Our target is the bacterial reactive intermediate/imine deaminase.

Its sequence: MVAGELVFTSGQIGIDPKTSEMVEGGFEAQAEQVLRNLAAVLEAAGSDMSQVLKTTVFLADMDDFNKMNEIYRRHFKEDPPARSTVQVARLPRNARIEIEAVALVRK

The starting binder: EIVLFFYNTDSGVSVALISRDPEKFREAYREVVEKLEKKAREKGLPLIATLFRRKGYYIAHFFLVPKDAKVVDQQ

Every structure and binding outcome here comes from computation, and none from measurement.

## Mutant 1: Y57W/H61N/D73Q

We swap binder residues Y57 and H61 in strand 4, and D73 in strand 5. The starting design, our parent, cannot be placed reliably on the target, so none has known contacts. With these swaps, the complex is predicted to stay much as before. Its placement remains uncertain, and we keep the parent.

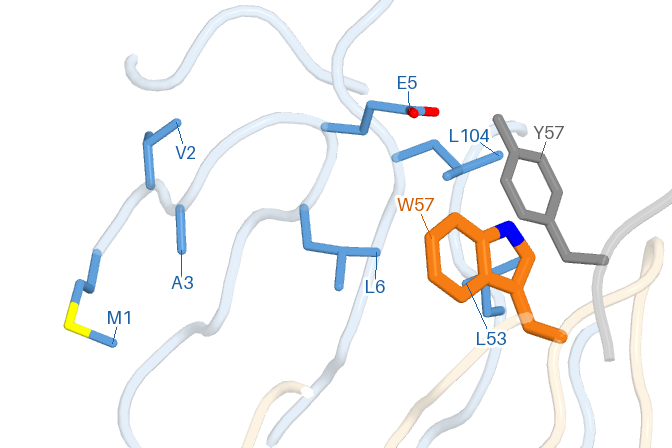
Y57W near target residues E5, L6, L53 and L104, with the old side chain gray, the new one orange and the target blue. Here and below, any dashes link polar atoms that lie close in one sampled model; the text counts only contacts that most of the models share.

## Mutant 2: F5W/F52W/V72Q

Two binder phenylalanines, in strands 1 and 3, grow into tryptophans, and a valine in strand 5 turns polar. None has an established partner. This mutant is predicted to reduce affinity. It has no trustworthy binding mode either, so contacts cannot tell us why.

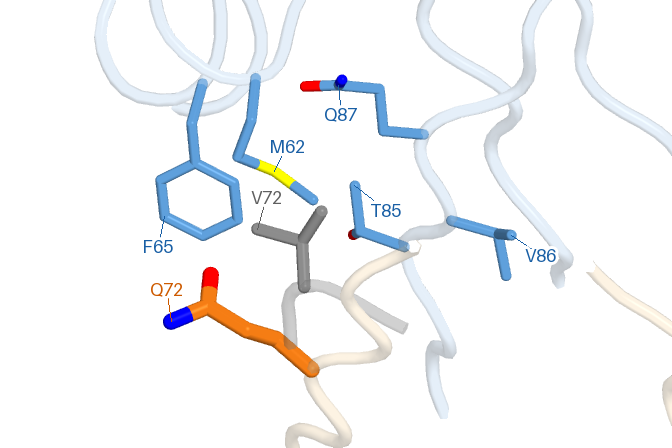
V72Q near target residues M62, F65 and T85 to Q87.

## Mutant 3: F5H

Here the binder's F5, still without known contacts, becomes a smaller, more polar ring. Predicted binding hardly moves. The binder remains unplaced, so we learn little about what this position prefers.

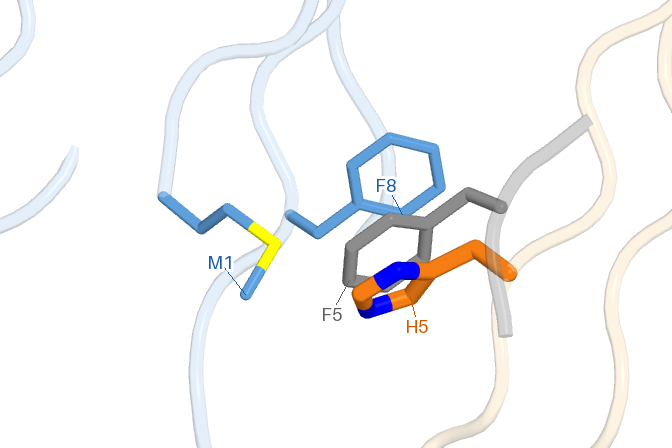
F5H near target residues M1 and F8.

## Mutant 4: T9P

Next, proline replaces a binder loop threonine with no assigned partner. Given T9P, the mutant is expected to fall short of the parent. Proline restricts the backbone, but without a dependable model of the complex we cannot say whether that is the cause.

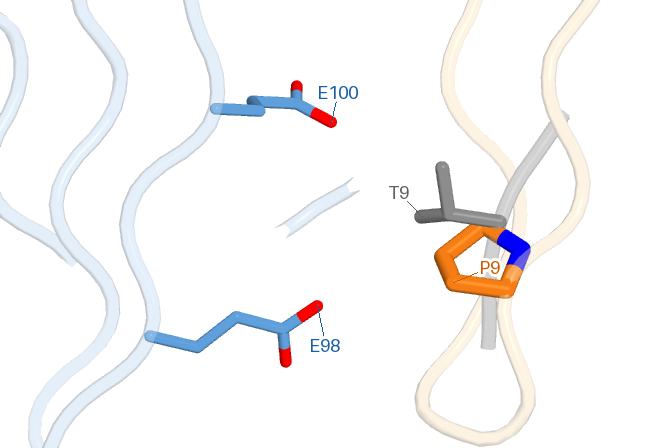
T9P near target residues E98 and E100.

## Mutant 5: T9I/Y57H

The same loop position takes a hydrophobic side chain, while Y57 in strand 4 takes histidine. Again we have no old contacts to consult. The modelled complex is about as strong as before and still has no definite arrangement, so the starting design remains the parent.

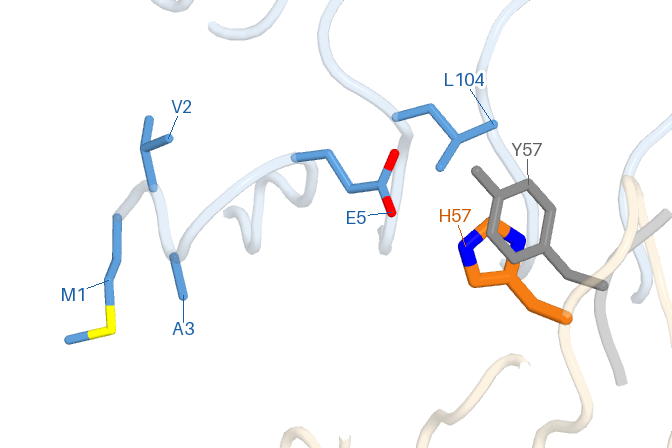
Y57H near target residues M1, A3, E5 and L104.

## Mutant 6: V3Y/Y7S/Y57F

In the binder's strand 1, position 3 gains a ring and position 7 loses one, while Y57 sheds its hydroxyl. None has a known contact so far. The combination is predicted to enhance affinity, and it becomes the parent.

Now we have an interface to read. Binder Y3 rests against the target's A3 and L6, and S7 just grazes target F8 and E100. Binder F57 nestles among target E5, L6, L53 and L104. Three leucines plausibly suit a nonpolar ring, but the swaps arrive together, so we cannot credit any one.

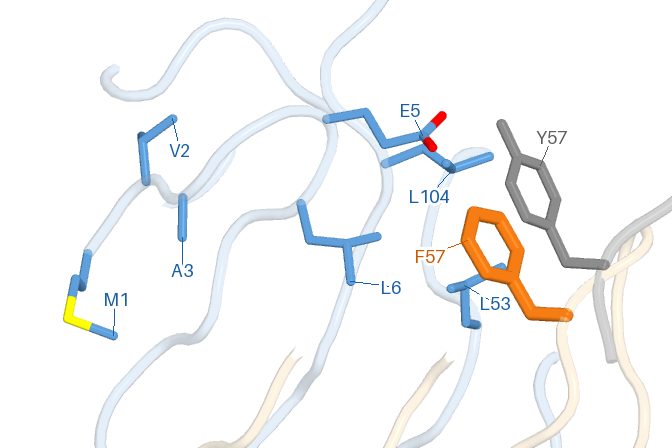
Y57F among target residues E5, L6, L53 and L104.

## Mutant 7: T9P/K70E

Proline returns at binder position 9, where threonine makes no lasting contact. We also reverse the charge of K70 in strand 5, whose backbone hydrogen-bonds to that of target Q87. The pair improves predicted binding, and we carry both forward.

Binder P9 now lies against target F58, while E70 keeps the backbone bond and reaches target M62. Elsewhere, binder D10 engages target R90 and binder Y3 meets target F8, though the binder's F5 and F63 lose some packing. Proline against an aromatic ring is a favorable pairing. Since T9P alone scored worse earlier, any benefit probably depends on its surroundings.

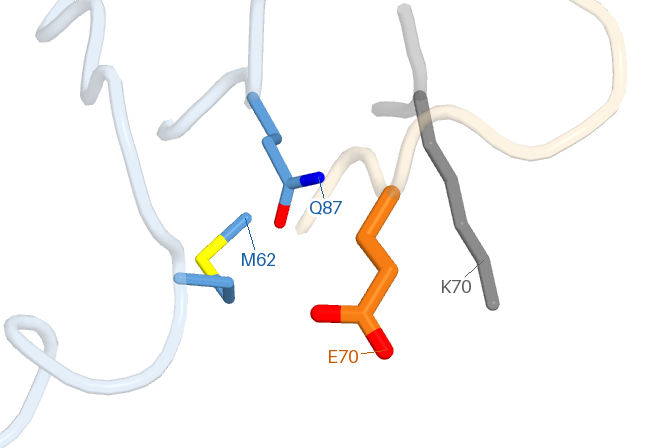
K70E beside target residues M62 and Q87.

## Mutant 8: I18L/V65L

Binder I18, in strand 2, touches the target's L6, F8 and V102, and binder V65, in a loop, only skims target V86. With leucine at both, the mutant is expected to surpass the parent, and it takes over.

Binder L18 keeps target L6 and V102 but lets go of F8, while L65 settles against target V86. Binder F63 regains target F58, though binder Y3 loses target F8 and binder D10 loses its bond to target R90. The longer reach at 65 may help, but neither swap is tested alone.

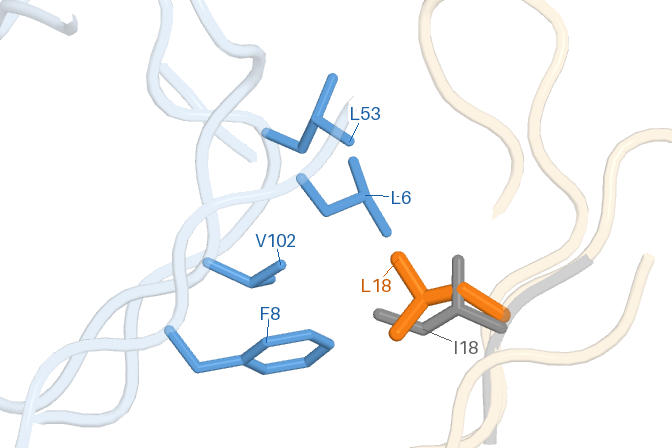
I18L among target residues L6, F8, L53 and V102.

## Mutant 9: F5Y/F52V/V71P

Three binder strand residues change: F5 touches target F8, F52 covers target K54 and A82, and V71 leans on target V86. Owing to these swaps, the modelled complex weakens, and we drop them.

Binder Y5 adds target M1, but V52 no longer reaches target K54, and P71 only brushes target T85 and V86. Despite some gains elsewhere, binder P9 and F63 lose packing too. The smaller side chain at 52 may cost something, as may proline, which lacks an amide hydrogen and fits strands poorly.

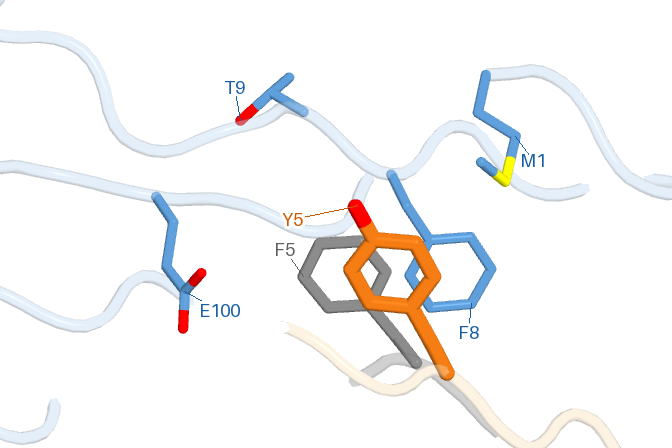
F5Y near target residues M1, F8 and E100.

## Mutant 10: L18E/E70Q/V72I

Binder L18 sits against target L6 and V102. In strand 5, E70 touches target M62, and the backbones of E70 and V72 pair with target Q87 and T85. This mutant is predicted to reduce affinity sharply, so the parent stays.

The binder shifts on the target. Both backbone bonds survive, and I72 spreads across target M62, F65 and T85 to Q87. However, Q70 loses target M62 and E18 loses target V102. My suspect is the charge at 18, because glutamate is costly to bury against hydrocarbon, though the swaps are not separated.

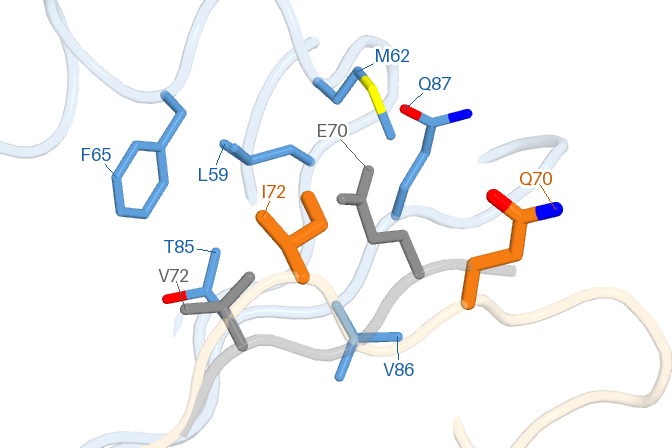
V72I and E70Q beside target residues M62, F65 and T85 to Q87.

## Mutant 11: E70K

We restore lysine at binder position 70, where glutamate touches target M62 and shares a backbone bond with target Q87. The swap improves predicted binding, and we keep it.

Lysine holds only the backbone bond. Elsewhere, binder K55, A69 and V72 gain target L104, V88 and M62 respectively, while binder H61, F63 and V71 each lose a contact. These changes do not clearly explain the gain. It does suggest that mutant 7 owed its advantage to proline rather than glutamate.

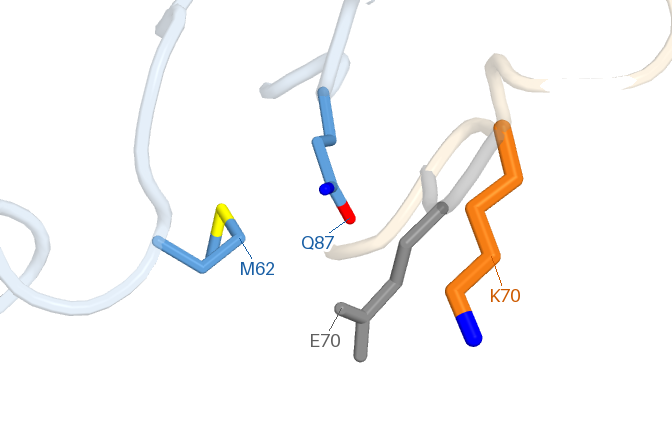
E70K beside target residues M62 and Q87.

## Mutant 12: D10E/R54V

The binder's loop residue D10 lightly contacts target R90, L91 and P92. Its R54, in strand 3, forms a salt bridge with target D79, hydrogen-bonds to the backbone of target D79 and P80, and touches target A82. Given these swaps, the mutant is expected to trail the parent, and we set it aside.

Binder E10 finds no stable partner, and V54 touches only target L53. Valine cannot replace arginine's charge or its side-chain hydrogen bonds, which is the likeliest cost, although D10E may contribute.

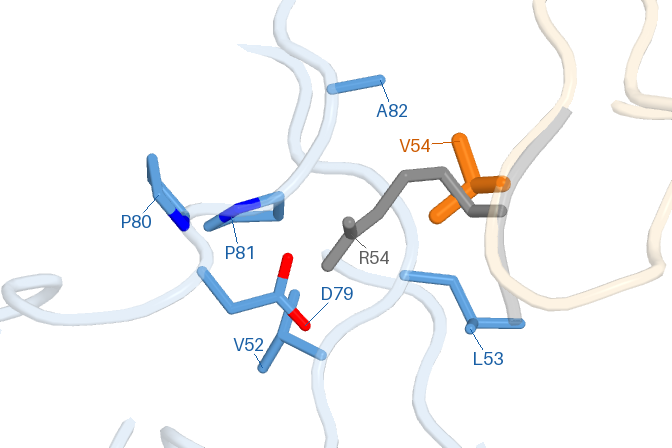
R54V near target residues L53, D79, P80 and A82.

## Mutant 13: T50G/V72I/Q75S

Binder T50, in strand 3, has no consistent contact. In strand 5, V72 touches target M62 and T85, Q75 lies against target R83, and their backbones pair with T85 and R83. With these swaps the complex is predicted to strengthen, giving us a new parent.

Binder I72 keeps its contacts and adds target V86 and Q87. Binder S75 retains just the backbone bond, G50 stays out of contact, and R54 picks up target L53. Isoleucine suits a strand and may fill this patch better. It also appeared in mutant 10, whose loss may therefore lie with its other swaps, but it is never tested alone.

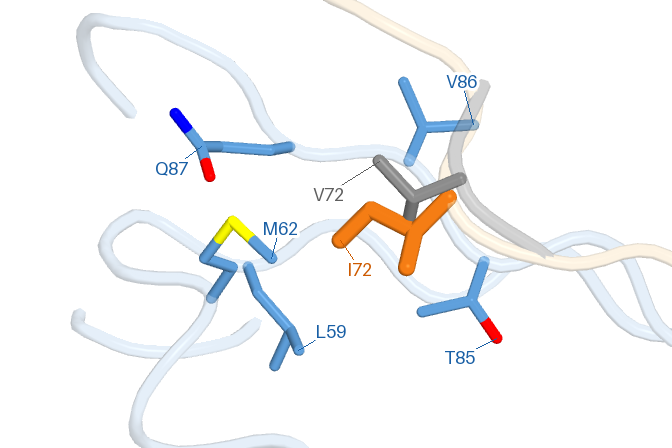
V72I against target residues M62, T85, V86 and Q87.

## Mutant 14: F52E/R54K/D68L

Binder F52 covers target K54 and A82, binder R54 grips the target's loop at D79 and P80, and the binder's loop residue D68 grazes target A89. The prediction for this mutant is a large drop in affinity, and we discard it.

Binder E52 still touches both partners but forms no salt bridge with the target's lysine, and L68 merely skims target Q87. The binder's new K54 keeps the salt bridge and the bond to target P80, and touches P81, yet loses target L53, A82 and the bond to D79's backbone. Charge alone may not replace arginine's branched hydrogen bonding, and having two acidic or polar oxygens where a ring sat at 52 may add to the cost.

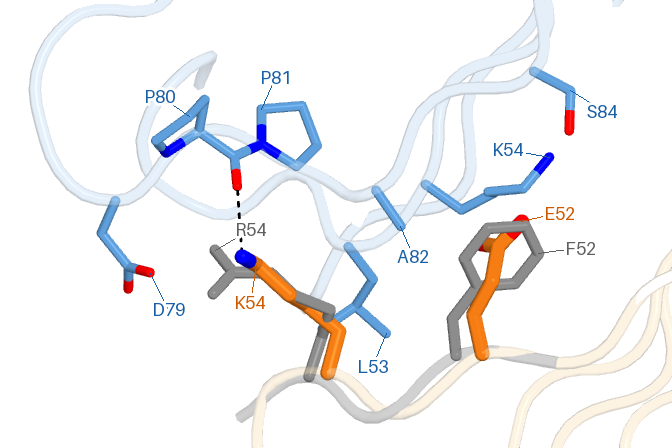
R54K and F52E near target residues K54, D79, P80 and A82.

## Mutant 15: Q74H

Binder Q74, in strand 5, both hydrogen-bonds to target S84 and nestles against it. Histidine here impairs predicted binding, so glutamine stays.

The hydrogen bond survives, but the close fit does not. Binder D73 gains a bond to target T85, while two salt bridges disappear: binder K55 to target D79, and binder D73 to target R83. The rigid ring may fit less well and unsettle its neighbors.

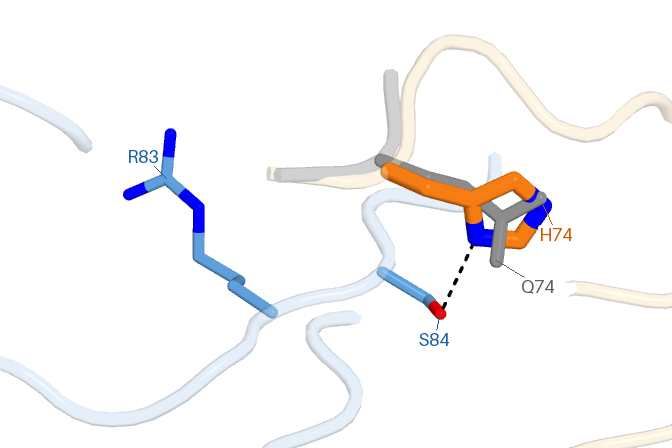
Q74H beside target residues R83 and S84.

## Mutant 16: F63I/K70R/V71I

Binder F63, in strand 4, spans target T56, S84 and V86. In strand 5, K70 pairs with the backbone of target Q87, and V71 lightly touches target T85 and V86. Given these swaps, the mutant is expected to bind less well than the parent, which we retain.

Binder R70 adds a hydrogen bond to target Q87, and I71 changes little, but I63 keeps only a glancing contact with target V86. Losing the broad ring probably outweighs the added bond, though no mutant isolates it.

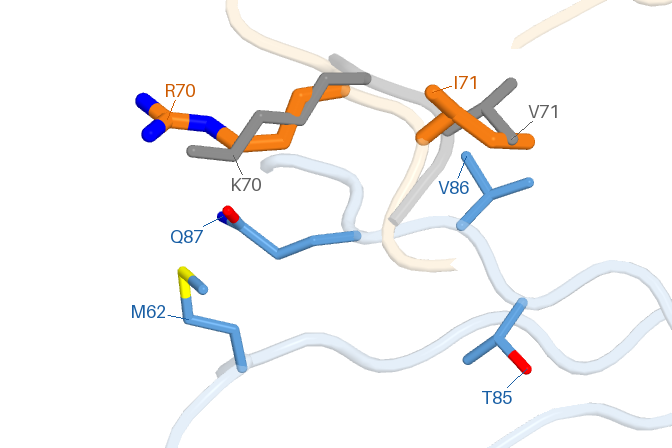
K70R and V71I beside target residues M62, T85, V86 and Q87.

## What the target wants

The best design is mutant 13, carrying V3Y/Y7S/T9P/I18L/T50G/Y57F/V65L/V72I/Q75S. It has a confidently modelled interface and is predicted to bind far better than the start.

Its sequence: EIYLFFSNPDSGVSVALLSRDPEKFREAYREVVEKLEKKAREKGLPLIAGLFRRKGFYIAHFFLLPKDAKVIDQS

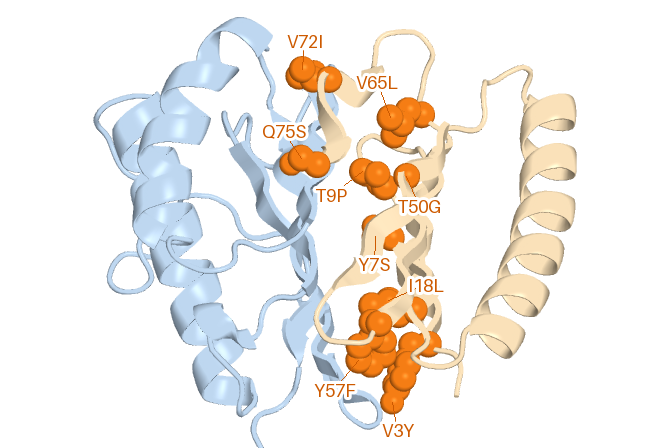
The whole final complex, with the target pale blue, the binder pale orange and side chains that differ from the start as orange spheres.

The predictions favor a binder strand that pairs with the target's, through backbone bonds from binder K70, I72, D73 and S75 to target Q87, T85 and R83. Along it, they favor lysine over glutamate at 70, a branched hydrophobic residue at 72, and glutamine over histidine at 74.

They also favor covering the target's hydrophobic patch of L6, F8, L53, V102 and L104 with binder Y3, F5, L18 and F57. Rings at binder positions 52 and 63 cover target K54, A82, T56, S84 and V86, while binder P9 meets target F58. Among polar contacts, binder R54 and K55 answer target D79, binder D73 and R20 form salt bridges with target R83 and E5, and a small serine at binder position 7 bonds to target E100.

The predictions lean against acidic residues at binder positions 18 and 52, smaller side chains at 52 and 63, proline at 71, and replacing arginine at 54. Those warnings come from combined swaps, so each remains an inference.